Nanobody variants against a Magnetococcales sulfurtransferase

The target is a sulfurtransferase, or possibly one domain of it, from a Magnetococcales bacterium. The site comprises a β-strand, the loop leading into it and nearby helices. The binder is a 122-residue nanobody.

Target: MNAVTAQELKSLINQSGVVLLDVREDEEVQKRPFEGVNLIHIPMQQVPANLKLLEDYKQIVVACVVGGRSAHVCEFLNTQGFDNVSNLIGGITAWEEQ

Starting nanobody: QVQLVESGGGSVQAGGSLRLSCAASGSISGINIIGWYRQAPGKQRELVAAIRSSGRPSYADFVKGRFTISRDNAKNTVYLQMNSLKPEDTAVYYCKAVKRLGGSTGISSHYWGQGTQVTVSS

Predicted structure:
């Protein structure tokens, strides 16, 4: 199980130790923010150099526009020893449809 | 890590004034911008004003001349002074903070307050 739906995220995001990791580029985040959702933003290409920022969470949900880039980030994080990462199915696009 | 608490909302007559406050607490080192957004019923959330850690403010065109954003660093609080209020200013007002993480551009945490209602009667 390495994926969550937008509905599941809605239930999870307020729980202690759960974080949304937004891996989109700056311009994308500015144009379409996750409104009202606390998050950490690390563009995909910068994730490998910033793993320390991710070490203390119970669960990390990774998001991009539709789920492609975030799936690659989840796979990378798994290779780095993170077993607590999930892809947001459908990205911000699915989130906005709620 | 960062908690934002808005206050100062309420009901006023058109032409009146309100001052909103956004108090930041927690791990606030590295916050580089705090802004006010508003959302009226049925509308998208929109930026009203923001202030950088340098003290430099910016404003949306629709509020130019009527609202002033300021900060009190000792209290970790940002204020939005709203003068000459109009019924179309009726909305929930939200505080948002962006915290810079590390030295790389574009790496940040985003935090939102719960919102405070502003209602302007004609």
């Amino acid at each position: 199980m390495n994926a969550v739906t937008a509905q599941e995220l809605k239930s999870l995001i307020n729980q202690s130790g759960v974080v949304l990791l937004d891996v989109r580029e700056d311009e994308e985040v500015q144009k379409r923010p996750f409104e009202g959702v606390n998050l950490i933003h690390i563009p995909m290409q910068q994730v490998p150099a910033n793993l320390k920022l991710l070490e203390d969470y119970k669960q990390i949900v990774v998001a991009c526009v539709v789920g492609g880039r975030s799936a690659h980030v989840c796979e990378f994080l798994n290779t780095q020893g993170f077993d607590n990462v999930s892809n947001l199915i459908g990205g911000i696009t699915a989130w906005e449809e709620q | 890590q960062v908690q934002l608490v808005e206050s100062g909302g309420g009901s006023v007559q058109a032409g009146g004034s309100l001052r909103l406050s956004c108090a930041a607490s927690g791990s606030i080192s590295g916050i580089n911008i705090i802004g006010w957004y508003r959302q009226a019923p049925g509308k998208q959330r929109e930026l009203v004003a923001a202030i950088r850690s340098s003290g430099r403010p910016s404003y949306a065109d629709f509020v130019k001349g009527r609202f002033t954003i300021s900060r009190d660093n000792a209290k970790n609080t940002v204020y939005l002074q709203m003068n000459s209020l109009k019924p179309e200013d009726t909305a929930v007002y939200y505080c948002k903070a962006v915290k810079r993480l590390g030295g790389s551009t574009g790496i940040s945490s985003h935090y939102w307050g719960q919102g405070t209602q502003v209602t302007v009667s004609s």

All structures and effects on binding described here are computed, and none comes from an experiment. Residues are numbered sequentially along each chain, without an antibody numbering scheme.

Initially, the nanobody's CDR3 loop runs alongside the target strand, with the backbones of binder S108 and H110 hydrogen-bonded to those of target H41 and L39. Binder L101 rests on target I40 and L53, and binder I107 on target I42, Q46 and N50. Framework residues R45 and W112 meet the target loop around E35. Each variant is made from and compared with the baseline, the best design up to that point.

Variant 1. H110F ranks much lower than the starting design. Binder H110, in CDR3, pairs its backbone with target L39 and lies against that leucine, whereas the variant cannot be placed reliably. Phenylalanine keeps a flat ring but lacks the imidazole nitrogens, so a smaller, more polar ring may suit this position better.

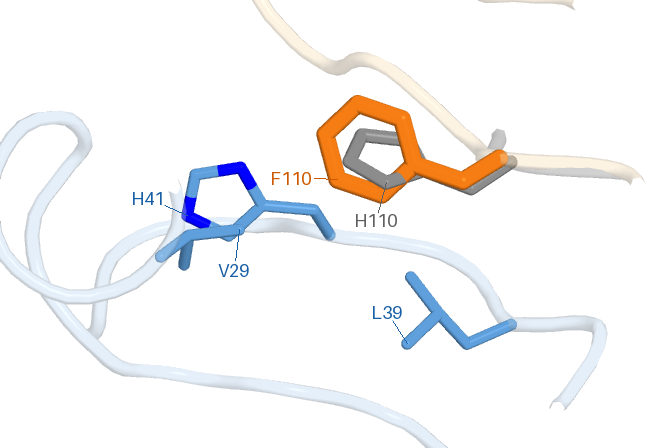
H110F overlaid on the earlier pose near target V29, L39 and H41, with the old side chain gray, the new one orange and target residues blue. Each close-up shows one of several predicted models, with close polar atoms joined by dashes; the text goes by what most predictions agree on, which may be fewer bonds.

Variant 2. S108T+S109A has a higher predicted affinity and becomes the baseline. Binder T108 retains the backbone bond to target H41, and A109, like the serine before it, only grazes target L39 and I40. The contacts do not explain the gain. Threonine's preference for β-strands may help, but neither mutation is tested alone.

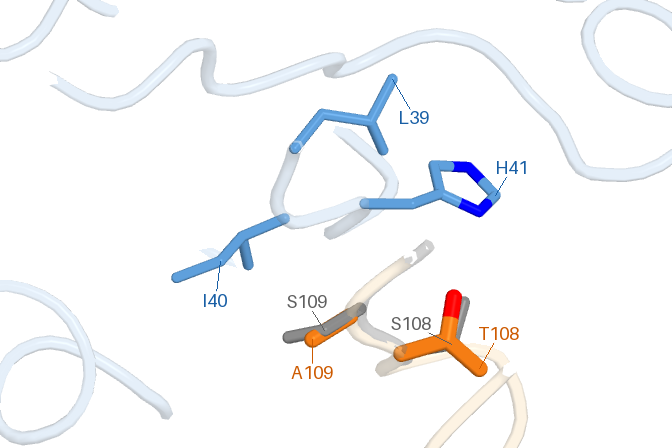
S108T+S109A beside target L39, I40 and H41.

Variant 3. L101V+T108H+A109Y ranks far below the baseline and is discarded. The shorter binder V101 still reaches target L53 but loses I40, which binder Y109 now contacts. H108 keeps the backbone bond to target H41, although the pose shifts. The tyrosine may be a poor substitute for leucine over I40, but the three effects cannot be separated.

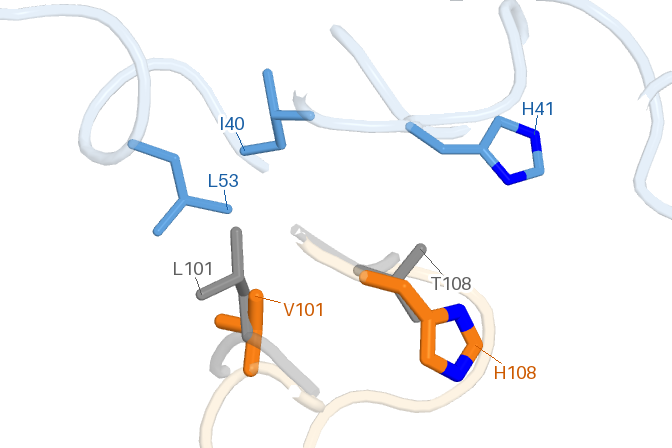
T108H and L101V with target I40, H41 and L53.

Variant 4. With T108I, predicted affinity is much lower. The backbone bond to target H41 survives, and binder I107 and A109 gain contacts with target L53 and I40, respectively, while binder R45 leaves target E35. Isoleucine is β-branched like threonine, so branching alone is insufficient. A small hydroxyl-bearing side chain appears to suit this position better.

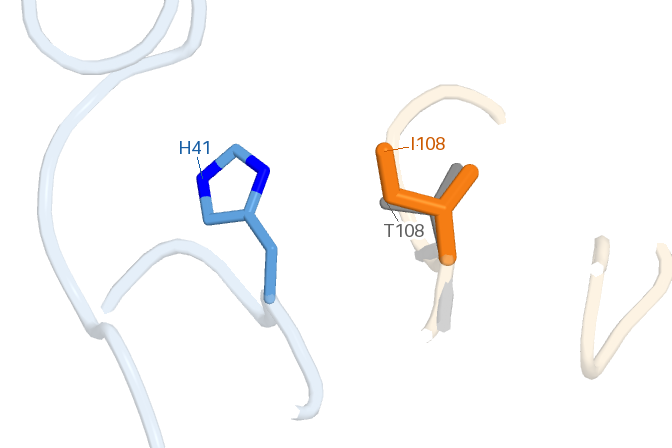
T108I next to target H41.

Variant 5. L101K+G106H+H110S also ranks much lower. The model finds no dependable pose for a loop that previously held target I40 and L53 through L101, H41 through G106, and L39 through H110. A charge on the hydrophobic patch and the loss of the ring over L39 are both plausible costs.

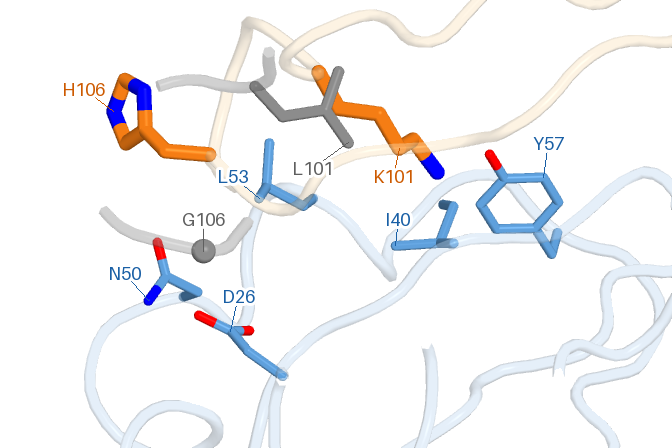
G106H and L101K overlaid on the earlier pose, with target D26, I40, N50, L53 and Y57.

Variant 6. Predicted affinity is far lower for T105Y+I107H. Binder T105 has no persistent contact in this baseline, but I107 lies against target I42, Q46 and N50. The variant's placement is uncertain. A polar ring may fit poorly where an aliphatic side chain meets I42, though the tyrosine could also contribute.

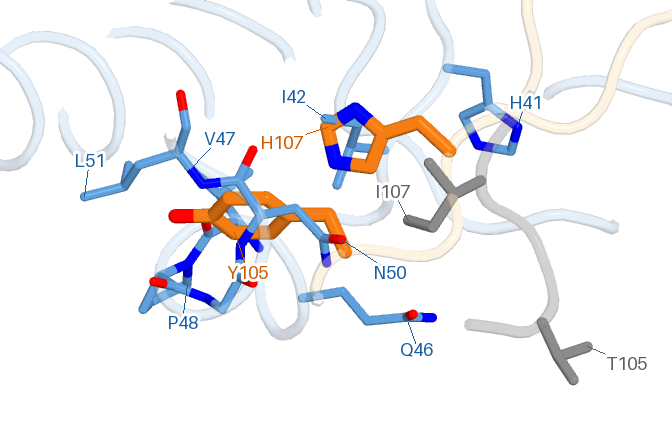
I107H+T105Y overlaid on the earlier pose, with target residues including I42, Q46 and N50.

Variant 7. G106L ranks about level with the baseline and is not kept. The backbone hydrogen bond from binder G106 to target H41 gives way to glancing leucine contacts with H41 and P43. Binder Y111 gains a contact with target N38, while I107 loses one with target Q46. The position evidently has room for a side chain, but hydrophobic bulk brings no net benefit.

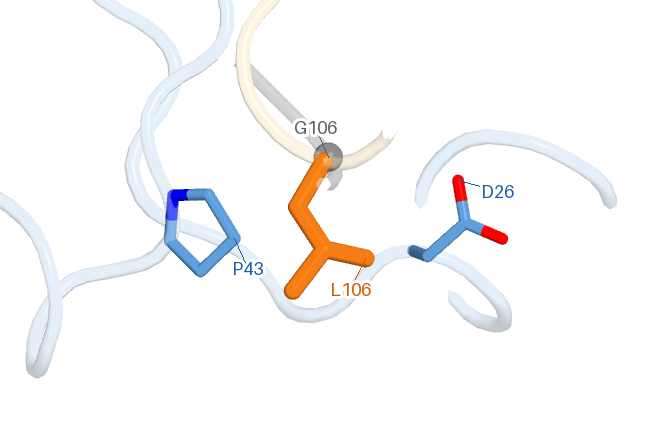
G106L near target D26 and P43.

Variant 8. T108S+A109P gives a much lower predicted affinity. Binder T108 pairs with target H41 and A109 brushes target L39 and I40, but the variant has no well-defined pose. Serine supports that pairing in the starting design, which makes proline the likelier cause. Its ring restricts the backbone and removes an amide hydrogen, both unfavorable within a strand.

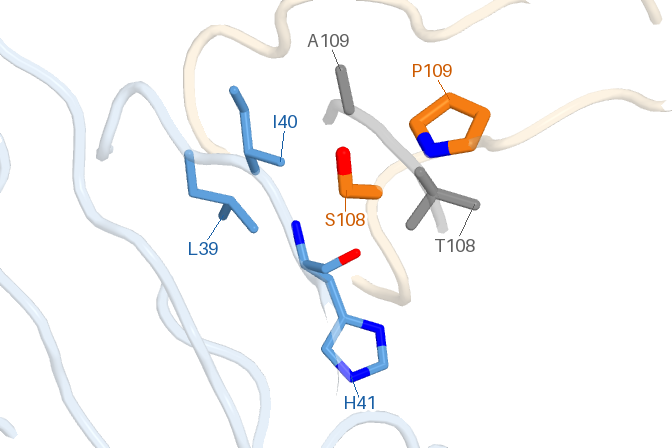
T108S+A109P beside target L39, I40 and H41.

Variant 9. L101R+T108L+A109L ranks far lower. Neither the contact of binder 101 with target I40 and L53 nor the pairing of 108 with target H41 can be established, because the pose is unreliable. Arginine brings charge to a nonpolar surface, and two leucines enlarge small residues along the strand. Any of these could be responsible.

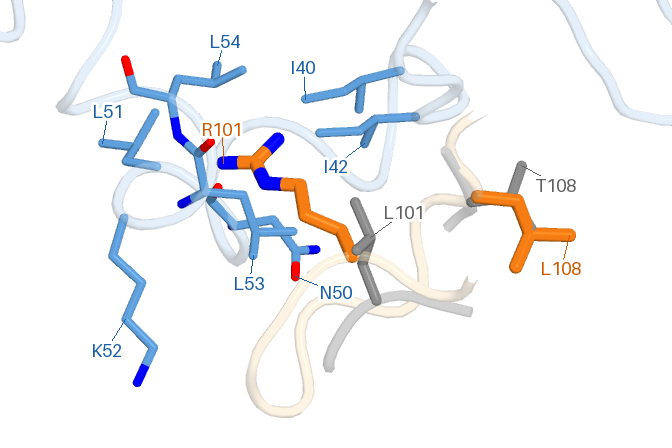
T108L and L101R overlaid on the earlier pose, with target residues including I40, I42 and L53.

Variant 10. Predicted affinity is higher with G106S, which is carried into the new baseline. Binder S106 preserves glycine's backbone bond to target H41, adds a hydrogen bond to target D26 and rests against target P43. A short hydroxyl side chain is a good partner for a carboxylate, and this bond, which leucine cannot offer, probably contributes to the gain.

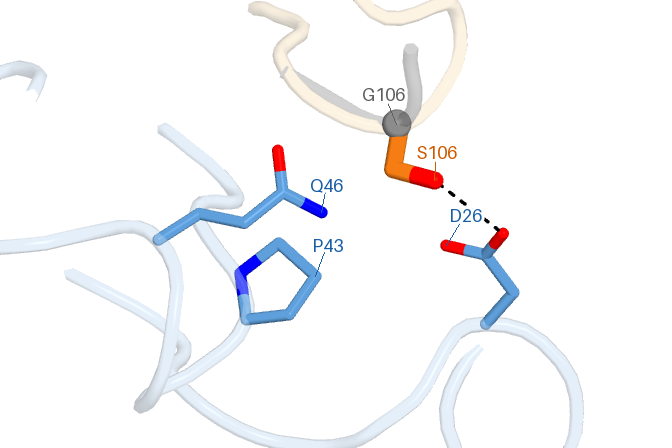
G106S with target D26, P43 and Q46.

Variant 11. Y111N ranks much lower than the new baseline. Binder Y111, at the end of CDR3, lies against target N38, and with asparagine the complex is no longer confidently modelled. The broad ring may cover N38 or support the binder's own loop in a way that a short amide cannot.

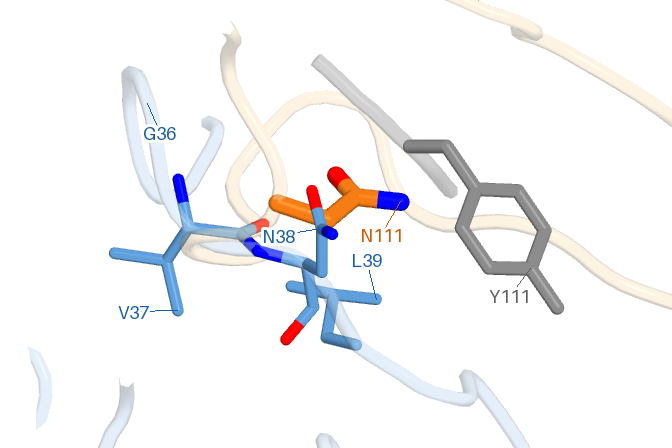
Y111N overlaid on the earlier pose, with target G36, V37, N38 and L39.

Variant 12. For L101Q+S106Y+Y111D, predicted affinity is far lower. The nanobody adopts another pose, in which Q101 and D111 have no lasting contacts, giving up those with target I40, L53 and N38. Binder Y106 leaves target D26 and P43, hydrogen-bonds to target D22 and the F34 backbone, and touches V29, P33, L39 and H41. These new contacts apparently do not compensate for the original arrangement.

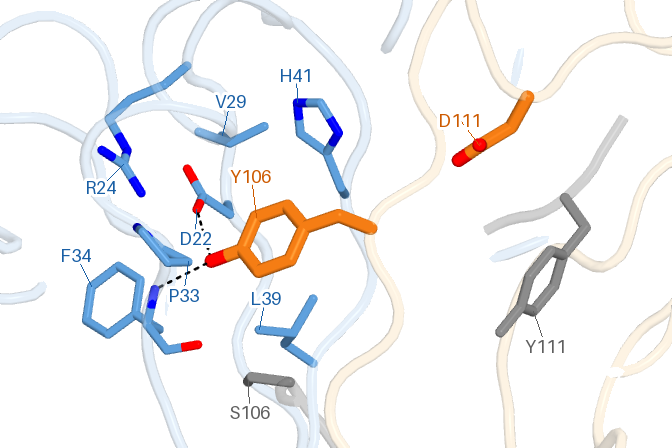
S106Y and Y111D with the old binder overlaid on the new pose, near target residues including D22, F34 and H41.

Variant 13. I107Y falls far lower in the ranking. Binder I107 sits against target I42 and Q46 in the baseline, while the tyrosine variant settles into no reliable pose. Together with variant 6, this suggests that the space between the target's strand and helix suits a compact aliphatic group better than a ring.

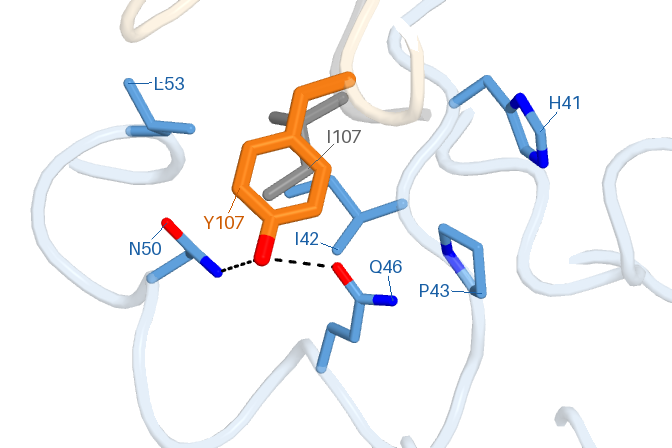
I107Y among target H41, I42, P43, Q46, N50 and L53.

Variant 14. S106Y+T108W has a lower predicted affinity. Both binder positions keep their backbone bonds to target H41, and W108 adds another hydrogen bond to H41 while covering it, V29 and L39. However, Y106 touches target D26 and P43 without the serine's bond to D26. Binder R45 also loses target E35, and binder S104 its hydrogen bond to target Q46. These losses may outweigh the added aromatic surface.

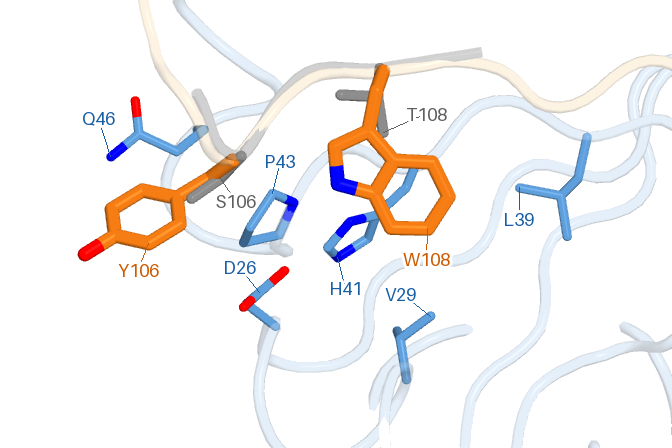
S106Y+T108W with target D26, V29, L39, H41, P43 and Q46.

Variant 15. S106A+T108S+H110F ranks lower. Binder A106 keeps its contacts with target H41 and P43 but cannot hydrogen-bond to D26, and binder R45 loses target E35. S108 and F110 remain paired with the target strand, and F110 touches V29 as well as L39. Phenylalanine can therefore be accommodated, so the result of variant 1 is unlikely to reflect a simple clash. The missing hydroxyl at 106 is one possible cost here.

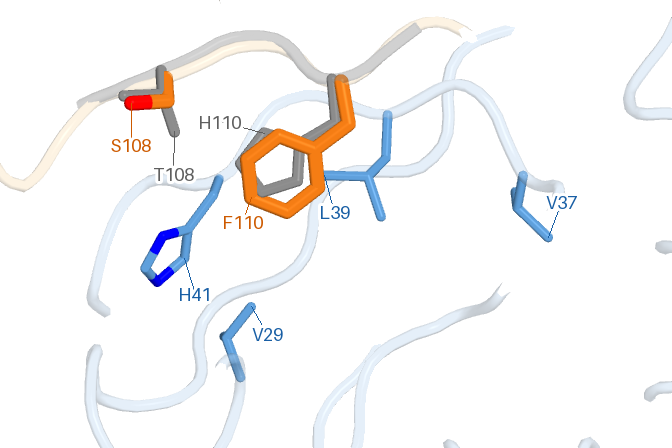
H110F and T108S with target V29, V37, L39 and H41.

Variant 16. Predicted affinity is much lower for S106A+Y111P. The pose changes, and neither residue keeps a stable contact, leaving behind target D26, H41 and P43 at binder 106 and target N38 at 111. Since A106 stays in place in variant 15, proline is the stronger suspect. It removes the aromatic ring and constrains the backbone beside H110.

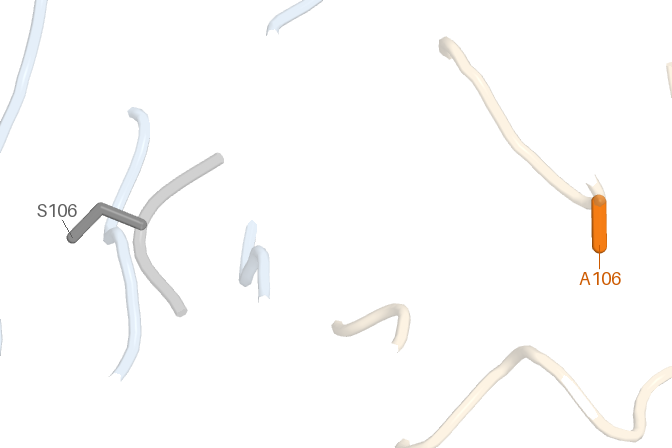
S106A with the old binder overlaid on the new pose and no target residue close enough to draw.

Variant 17. G103A leaves predicted affinity essentially unchanged and is not retained. This CDR3 position makes no consistent target contact as either glycine or alanine, so the added methyl group seems to be tolerated without contributing.

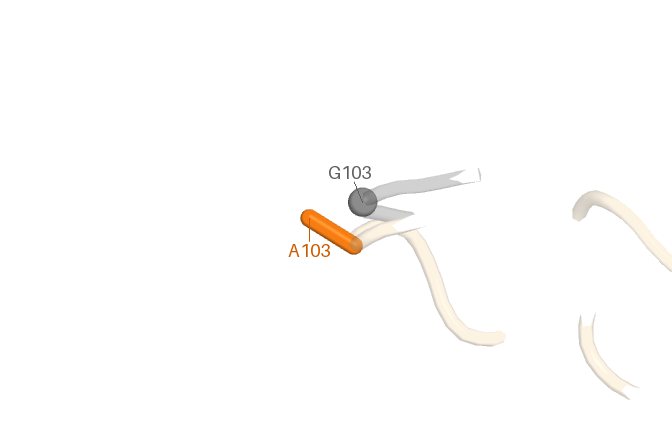
G103A, with no target residue close enough to draw.

Variant 18. S58K+V98I+I107V ranks higher and becomes the baseline. Binder positions 58, in CDR2, and 98, in CDR3, have no steady target contact before or after. V107 keeps target I42 and exchanges Q46 for N50. The smaller β-branched side chain may fit more comfortably, but indirect effects of the other two mutations cannot be excluded.

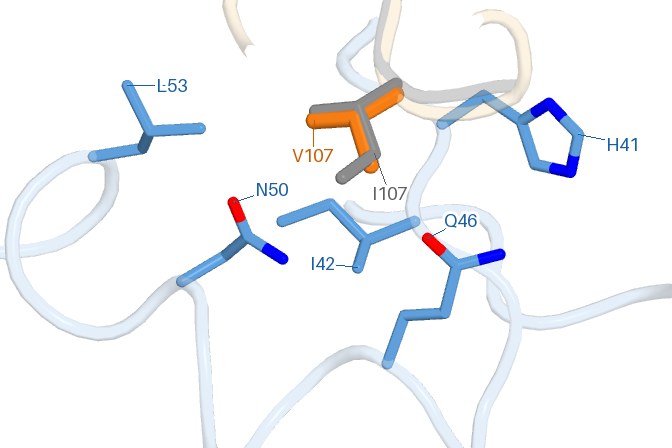
I107V among target H41, I42, Q46, N50 and L53.

Variant 18 is the best design overall, combining S58K+V98I+G106S+I107V+S108T+S109A. Its predicted affinity is much higher than that of the starting nanobody, and its interface is modelled with confidence.

Final nanobody: QVQLVESGGGSVQAGGSLRLSCAASGSISGINIIGWYRQAPGKQRELVAAIRSSGRPKYADFVKGRFTISRDNAKNTVYLQMNSLKPEDTAVYYCKAIKRLGGSTSVTAHYWGQGTQVTVSS

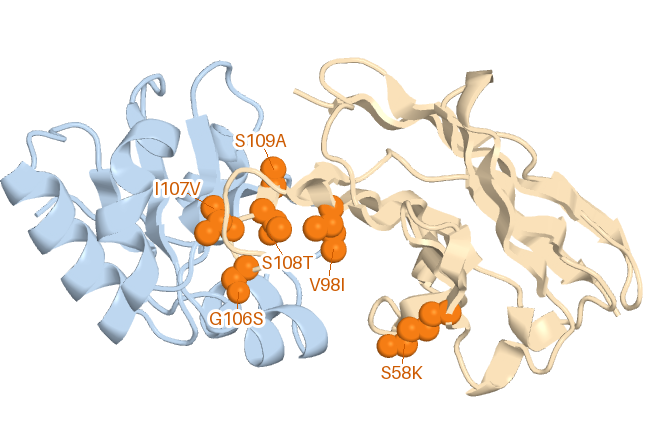
The final complex, with the target pale blue, the binder pale orange and side chains that differ from the start as orange spheres.

Against this target, the predictions favor a CDR3 that pairs with the strand at target L39 and H41, using histidine at binder 110 and threonine at 108, with a small residue such as alanine between them. They favor serine at binder 106 to reach target D26, a compact aliphatic residue at 107 against target I42, leucine at 101 over target I40 and L53, and tyrosine at 111 against target N38. In the final model, binder S104 also bonds to target Q46, while framework R45 and W112 hold the target loop from F34 to N38, although these three positions are never varied.

The predictions disfavor rings at binder 107, bulky side chains at 108 and replacement of H110 or Y111. Proline at 109 or 111 and polar or charged residues at 101 also look unfavorable, though they appear only alongside other mutations. Extra hydrophobic contact is not enough in these models, and a small side chain that meets a specific polar partner while preserving the strand pairing fares better.